Q: What is the target, and where does the binder sit?

A: It is a NIPSNAP domain-containing protein from an unclassified Mesorhizobium. The site spans largely hydrophobic strands and the loops and helices around them. Every structure here is a model of target and binder together, and every outcome is a prediction, with nothing measured.

Q: Here is the target: MTGVVVIQIHHLRSGAEADFAGNFETDAVPVLIGASGRLLGAFITEHAENSFPRLPVRLSENVFIAVTGFDSPEAHASYEAAVAASPQWQAADVTWRTETLRLTPTSQSLLR

And here is the starting design, a 79-residue minibinder: SNEELKEAVIIAIAAFYGVESEEEFEEFAEEVDEEGFDLEEIAEAVAEGLEERRRLTGSSAIYTDAELLKLWRDYLANQ

Computed backbone of the complex, before any changes:
């Protein structure tokens, strides 16, 4: 199966972290599942003290990272269209930048 | 599954390292391999720890950088 993995990195306004994470679980995840997507993992900055010098935490940034999987590029496109149309999922209100990466098969093979 | 979460952990590490593009992600993956890190082994241990926390708490599938960092440190300390 040659599914796709998509990474979304949301750069949040200060103080929006907990609300964004909660809204993602309540408002975005159902849309993802409805588009036959899978949530592989979601991660958020807590600004922990970085005592491990080889894992540089983004100390000055507030990010939420969603890693999702889809069976096809078309399924991913359907998810994107559904979130854009969703009146509940209003990510733009609290984000100042969002990066979206769709991994090619070559990039996915490097994860294995 | 654990394999899916392992993949997500590897991606999250890259993203916390500052990777924001597919080109940078491919470079990161190659650099990690060249530096001799067994990122797959580390990511497996971290993913297992994250799944255990979720099972014990029965709640959020959203993890923090602090949890990831702690589990990575714990894994290395037990080598």
């Amino acid at each position: 199966m040659t599914g796709v993995v998509v990474i979304q990195i949301h750069h949040l306004r200060s103080g929006a972290e907990a609300d964004f994470a909660g809204n993602f679980e309540t408002d975005a995840v159902p849309v993802l599942i409805g588009a036959s997507g899978r949530l592989l993992g979601a991660f958020i900055t807590e600004h922990a003290e970085n005592s491990f010098p080889r894992l540089p935490v983004r100390l000055s940034e507030n990010v939420f990272i969603a890693v999702t999987g889809f069976d096809s590029p078309e399924a991913h496109a359907s998810y994107e269209a559904a979130v854009a149309a969703s009146p509940q999922w209003q990510a733009a209100d609290v984000t100042w930048r969002t990066e979206t990466l769709r991994l090619t098969p070559t990039s996915q093979s490097l994860l294995r | 599954s654990n394999e899916e979460l392992k993949e997500a952990v590897i991606i999250a590490i890259a993203a916390f390292y500052g990777v924001e593009s597919e080109e940078e992600f491919e470079e990161f993956a190659e650099e990690v391999d060249e530096e001799g890190f067994d990122l797959e082994e580390i990511a497996e241990a971290v993913a297992e720890g994250l799944e255990e926390r979720r099972r014990l708490t029965g709640s959020s599938a959203i993890y923090t950088d602090a949890e990831l960092l702690k589990l990575w440190r714990d894994y290395l300390a037990n080598q």

How are variants compared?

A: Each carries one or two swaps in the binder and is judged against the reference, the best design so far. The starting design is the first reference.

Q: What does I to V at position 13 do?

A: The predicted effect is neutral, so the reference stays. Neither side chain at this helix 1 position keeps a steady contact with the target, which may be why losing a methyl group matters little.

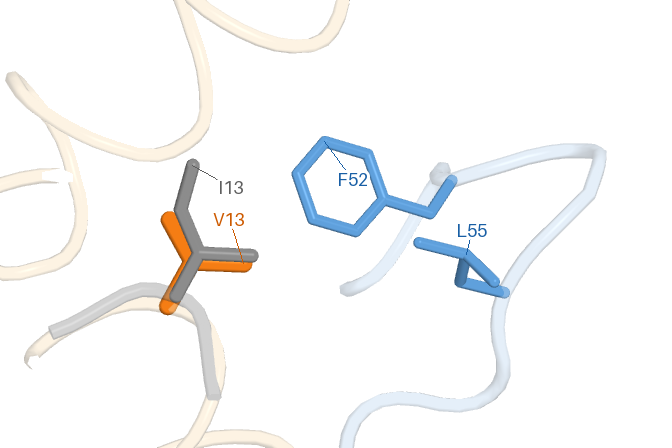
I to V at position 13 near target F52 and L55, with the old side chain gray, the new one orange and target residues blue. Throughout, dashed lines are the polar contacts of just the one model drawn; the description keeps to bonds found in a majority of the models.

Q: And S to G at position 60 with D to E at position 65?

A: No real change is predicted, and neither is kept. Loop residue 60 gives up its hydrogen bond to target E25. In helix 4, binder E65 retains the aspartate's negative charge and its contacts with target I44, T45 and E46.

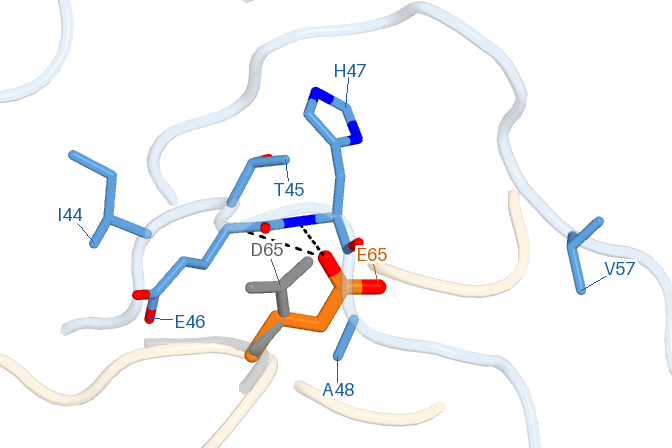
D to E at position 65, beside target I44, T45 and E46.

Q: How about E to P at position 20?

A: That is a large predicted loss. Binder E20, in a loop, forms salt bridges with target R58 and R97. Proline removes the charge and restricts the backbone, and either could matter, but the variant has no reliably modeled complex to inspect.

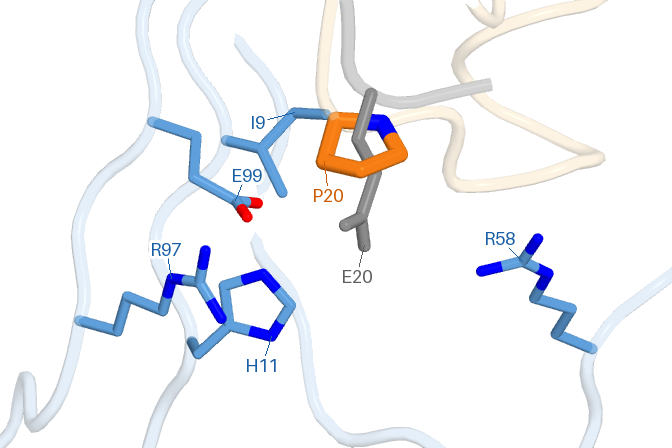
E to P at position 20, with target R58, R97 and E99.

Q: What about A to W at position 12 with L to T at position 69?

A: The predicted effect is strongly negative, and the binder's placement becomes uncertain. In the reference, binder A12 lies against target F43, and binder L69 against target V57. Tryptophan may be too bulky and threonine too small and polar, but their effects cannot be separated.

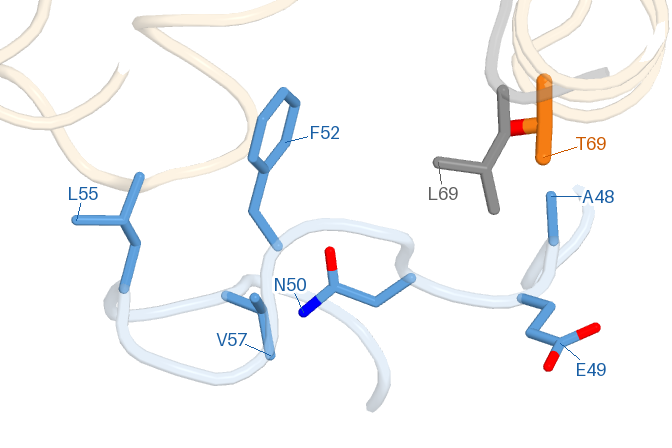
L to T at position 69, near target F52, L55 and V57.

Q: What happens with D to N at position 65?

A: It gives a predicted gain and becomes the reference. Like aspartate, asparagine hydrogen-bonds to the backbone of target I44 and E46 and touches T45, and here it also rests against E46. A plausible reason for the gain is that the amide removes a negative charge near that glutamate while preserving the hydrogen bonding.

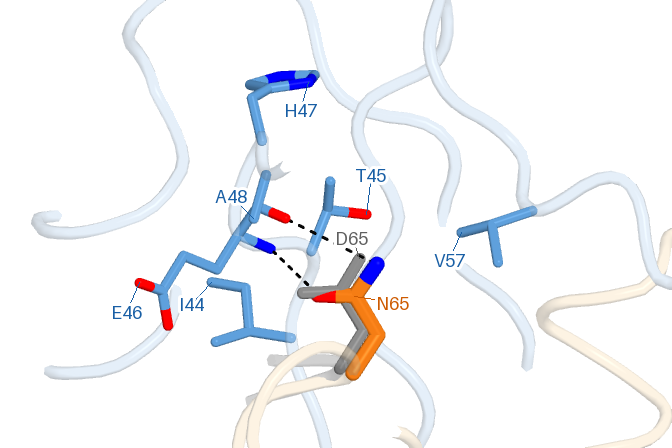
D to N at position 65, beside target I44, T45 and E46.

Q: And Y to R at position 17 with E to L at position 22?

A: The predicted effect is positive, and both are carried forward. Binder Y17 touches target L55 and P56, whereas R17 stays on L55 and hydrogen-bonds through its backbone to target R58. In helix 2, L22 keeps the contact with target L103 but drops a hydrogen bond to S107. Elsewhere, binder F37 reaches target R54, while binder E20 loses its salt bridge to R58. Neither swap can take the credit alone.

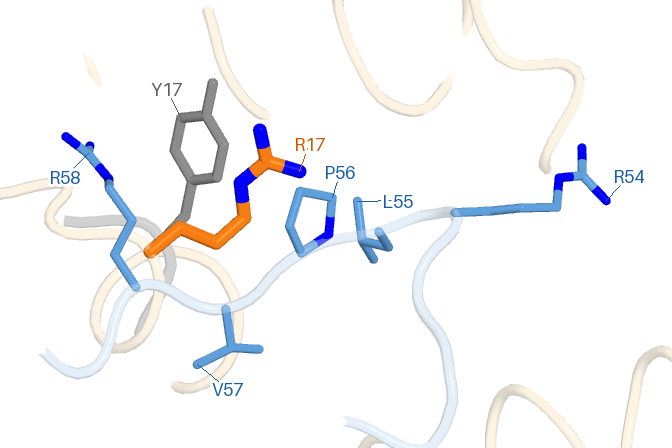
Y to R at position 17, with target L55, P56 and R58.

Q: What does A to V at position 15 do?

A: The prediction is essentially unchanged, so alanine stays. Both side chains reach from helix 1 to target I9 and I65, suggesting room for valine but little benefit from it.

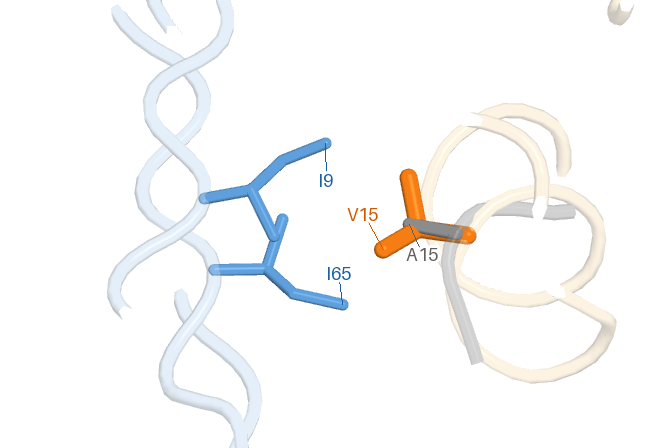
A to V at position 15, facing target I9 and I65.

Q: How does A to L at position 8 fare?

A: It brings a predicted loss. Leucine meets the same target residues as alanine, L40, F43 and V67, but its helix 1 neighbors suffer. Binder E4 loses its salt bridge to target R38 and its contact with L40, and binder V9 comes off target F43. The larger side chain probably props the helix away from the strands.

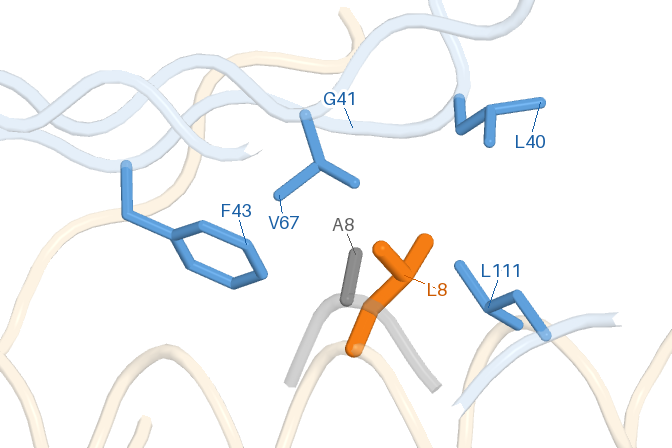
A to L at position 8, among target L40, F43 and V67.

Q: What about A to V at position 15 with A to M at position 61?

A: This pair is a predicted gain and becomes the reference. Binder V15 again sits on target I9 and I65. In the binder's loop, A61 only grazes target E25 and A42, while the longer, hydrophobic methionine settles against target L39. Binder S60 also regains its hydrogen bond to E25. Since valine alone is neutral, methionine probably supplies the gain, by itself or in combination.

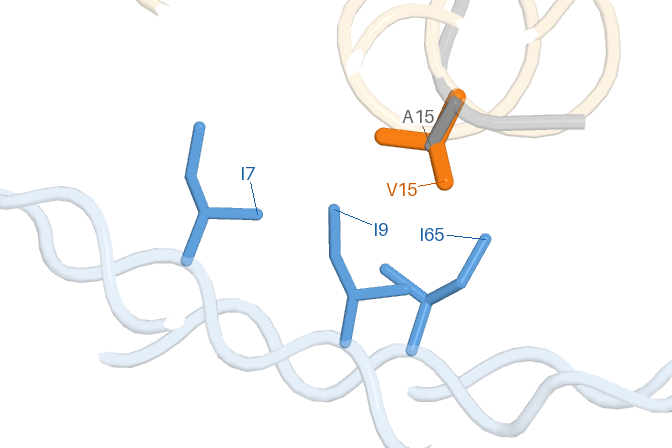
A to V at position 15, with target I7, I9 and I65.

Q: And L to V at position 50 with N to M at position 65?

A: A large loss is predicted. Binder M65 keeps the backbone pairing with target I44 but loses the contact with T45 and the hydrogen bond to E46, suggesting that being uncharged is not enough here. In helix 3, V50 loses a marginal contact with target F43 and might also disturb the binder's core, so the blame remains uncertain.

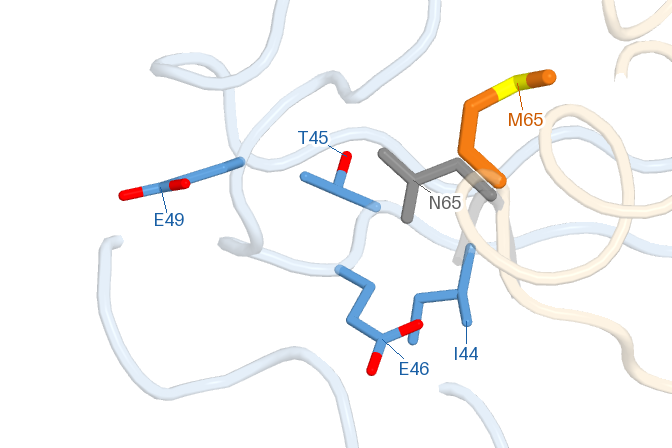
N to M at position 65, beside target I44, T45 and E46.

Q: What comes of F to G at position 28?

A: The predicted effect is negative. Binder F28, in helix 2, leans on target L55, and glycine has no side chain to replace that hydrophobic contact. It may also make the helix less stable.

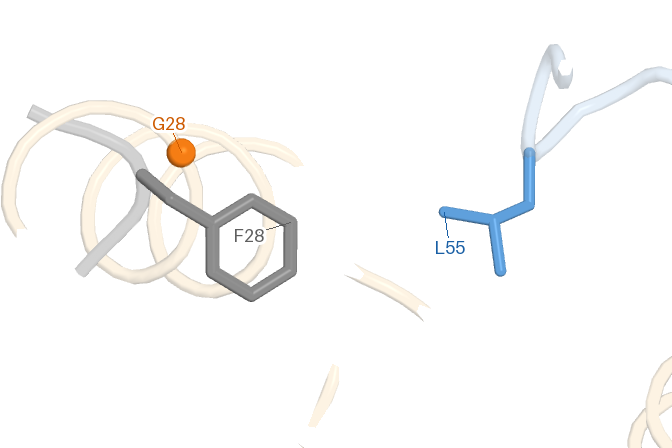
F to G at position 28, next to target L55.

Q: How about F to M at position 37 with S to K at position 60?

A: The predicted effect is neutral, and neither loop swap is kept. Methionine covers target R54 and L55 as phenylalanine does. Lysine loses the hydrogen bond to target E25, which again appears dispensable.

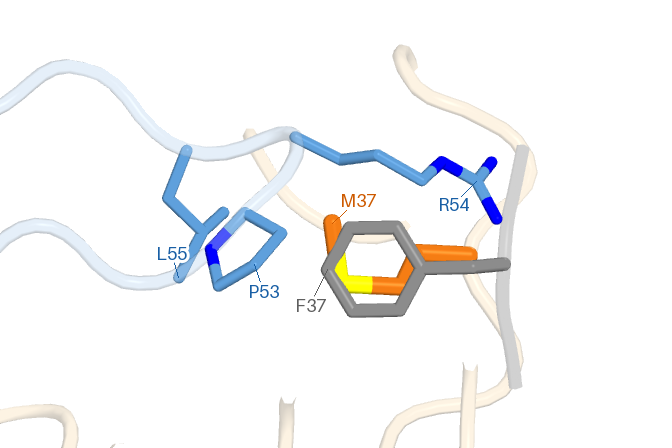
F to M at position 37, with target P53, R54 and L55.

Q: What about E to V at position 7 with A to Y at position 12?

A: Together they produce a large predicted loss. Binder V7 only brushes target L111, where the glutamate has a steady contact. Binder Y12 reaches target F43 and I65, but binder V9 and F16 both lose F43. Crowding by tyrosine is a likely explanation, although that swap is not isolated.

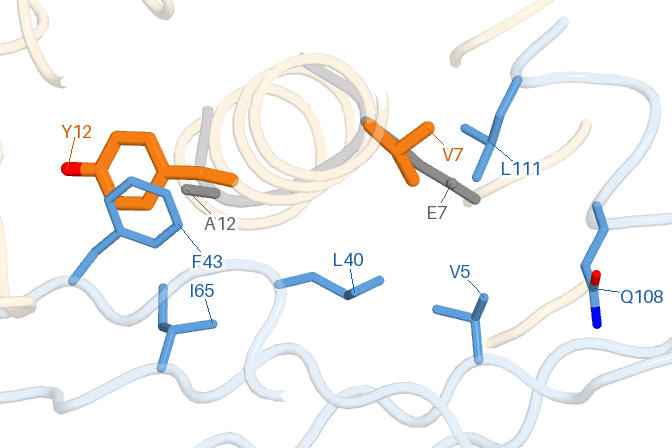
E to V at position 7 and A to Y at position 12, with target L40, F43, I65 and L111.

Q: And A to L at position 8 with E to G at position 35?

A: The predicted effect is strongly negative. With leucine present, binder E4 and V9 again lose their contacts. Binder E35 only skims target R54, so any further cost of glycine may come from loosening helix 2, which the contacts do not establish.

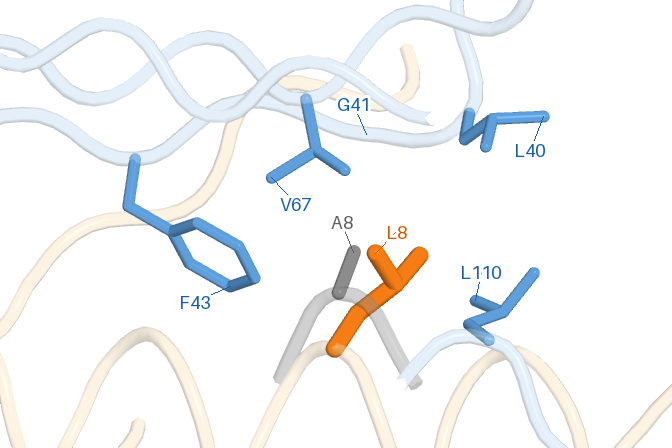
A to L at position 8, with target L40, F43, V67 and L110.

Q: What happens with A to S at position 66 and L to I at position 68?

A: The prediction stays level, and the reference stands. Both helix 4 swaps are conservative and keep their partners: target E46 for position 66, and target F43 and F52 for position 68.

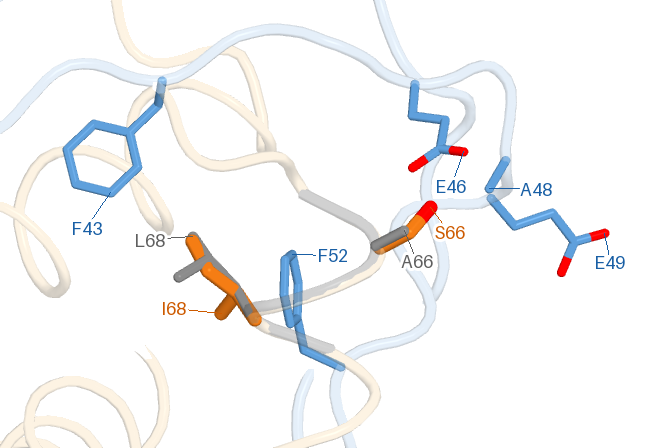
A to S at position 66 and L to I at position 68, near target F43, E46 and F52.

Q: How about N to D at position 65 with R to N at position 73?

A: That is a predicted loss. Aspartate makes the same contacts as asparagine but restores the negative charge near target E46, in line with the earlier comparison. Further along helix 4, the shorter N73 hardly reaches target P53, which arginine rests on, so both swaps may contribute.

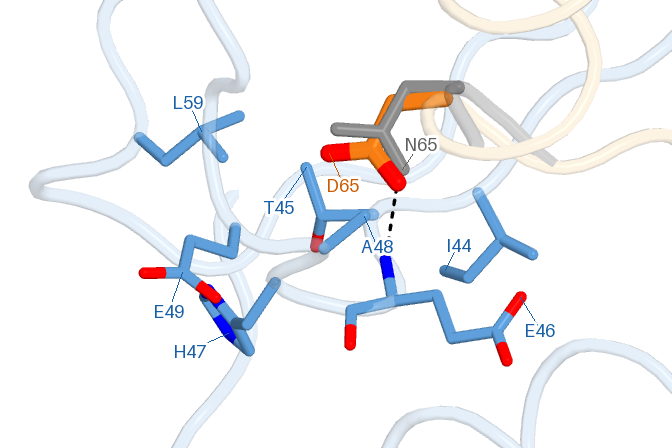
N to D at position 65, beside target I44, T45 and E46.

Q: And A to I at position 8 with A to K at position 12?

A: The predicted loss is large, and no trustworthy arrangement of the complex emerges. Both alanines face the hydrophobic patch around target F43. Extra bulk, or a charge buried there, presumably keeps helix 1 from seating.

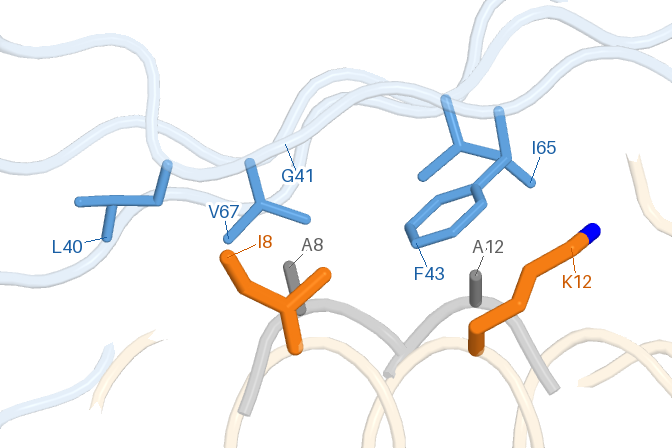
A to I at position 8 and A to K at position 12, with target L40, F43 and V67.

Q: What about F to L at position 16 with R to Y at position 17?

A: The predicted effect is sharply negative. Binder F16 nestles among target F43, I44, V63 and I65. Leucine loses all of those contacts and pairs with target R58 through its backbone. Binder Y17 touches target F52, L55 and V57 but lacks arginine's hydrogen bond to the P56 backbone. Since earlier references accommodate tyrosine, losing F16 is the likelier cause.

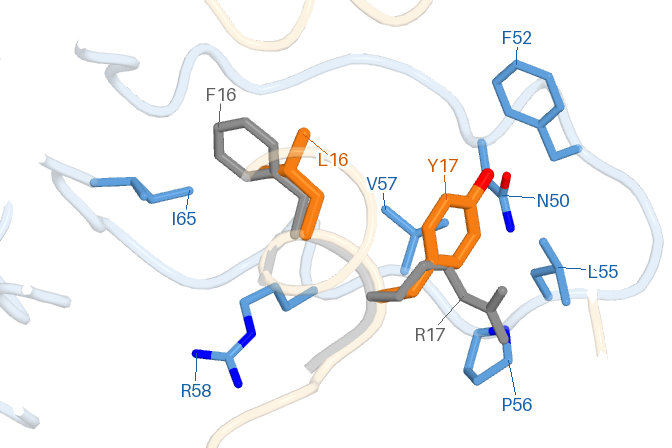
F to L at position 16 and R to Y at position 17, with target F52, L55, V57, R58 and I65.

Q: And F to V at position 16 with R to H at position 17?

A: This too is a large predicted loss. Histidine preserves the contacts with target L55 and P56, including the hydrogen bond, while valine leaves the hydrophobic cluster for target V57 and R58. That again implicates the missing phenyl ring, though position 16 is never changed alone.

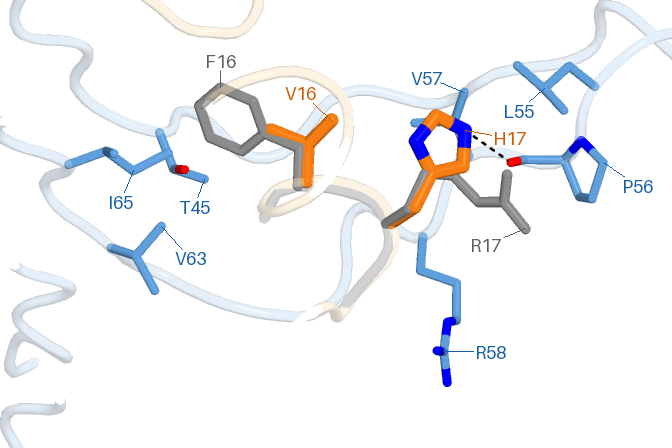
F to V at position 16 and R to H at position 17, with target L55, P56, V57, V63 and I65.

Q: Which design is best overall?

A: It combines A to V at position 15, Y to R at position 17, E to L at position 22, A to M at position 61 and D to N at position 65. It shows a large predicted gain over the start, with a confidently modeled interface.

Its sequence is: SNEELKEAVIIAIAVFRGVESLEEFEEFAEEVDEEGFDLEEIAEAVAEGLEERRRLTGSSMIYTNAELLKLWRDYLANQ

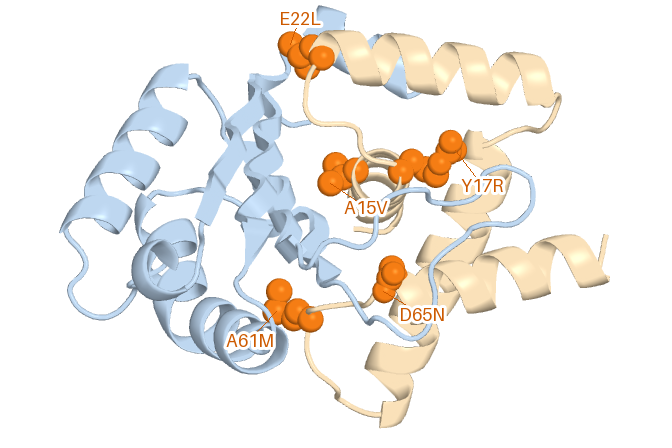
The whole final complex, with the target pale blue, the binder pale orange and side chains that differ from the start as orange spheres.

Q: What does this target want from a binder?

A: The predictions favor a helix 1 that lies close against the hydrophobic strands around target F43. That means small alanines at binder positions 8 and 12, alanine or valine at 15, and phenylalanine at 16. Nearby, they favor glutamate at 20, which pairs with target R97, and phenylalanine at 28 against target L55. Arginine at 17 and leucine at 22 are favored as a pair.

Along target A42 to E46, binder Y63 and N65 supply backbone hydrogen bonds. The predictions prefer a neutral, polar amide at 65, and methionine at 61, alongside valine at 15, to reach target L39. Binder positions 13, 37, 60, 66 and 68 tolerate the swaps tried.

They argue against bulk at 8, proline at 20, glycine at 28 and a negative charge at 65. On the less direct evidence of paired swaps, they also disfavor large residues at 12, smaller aliphatic ones at 16 and methionine at 65.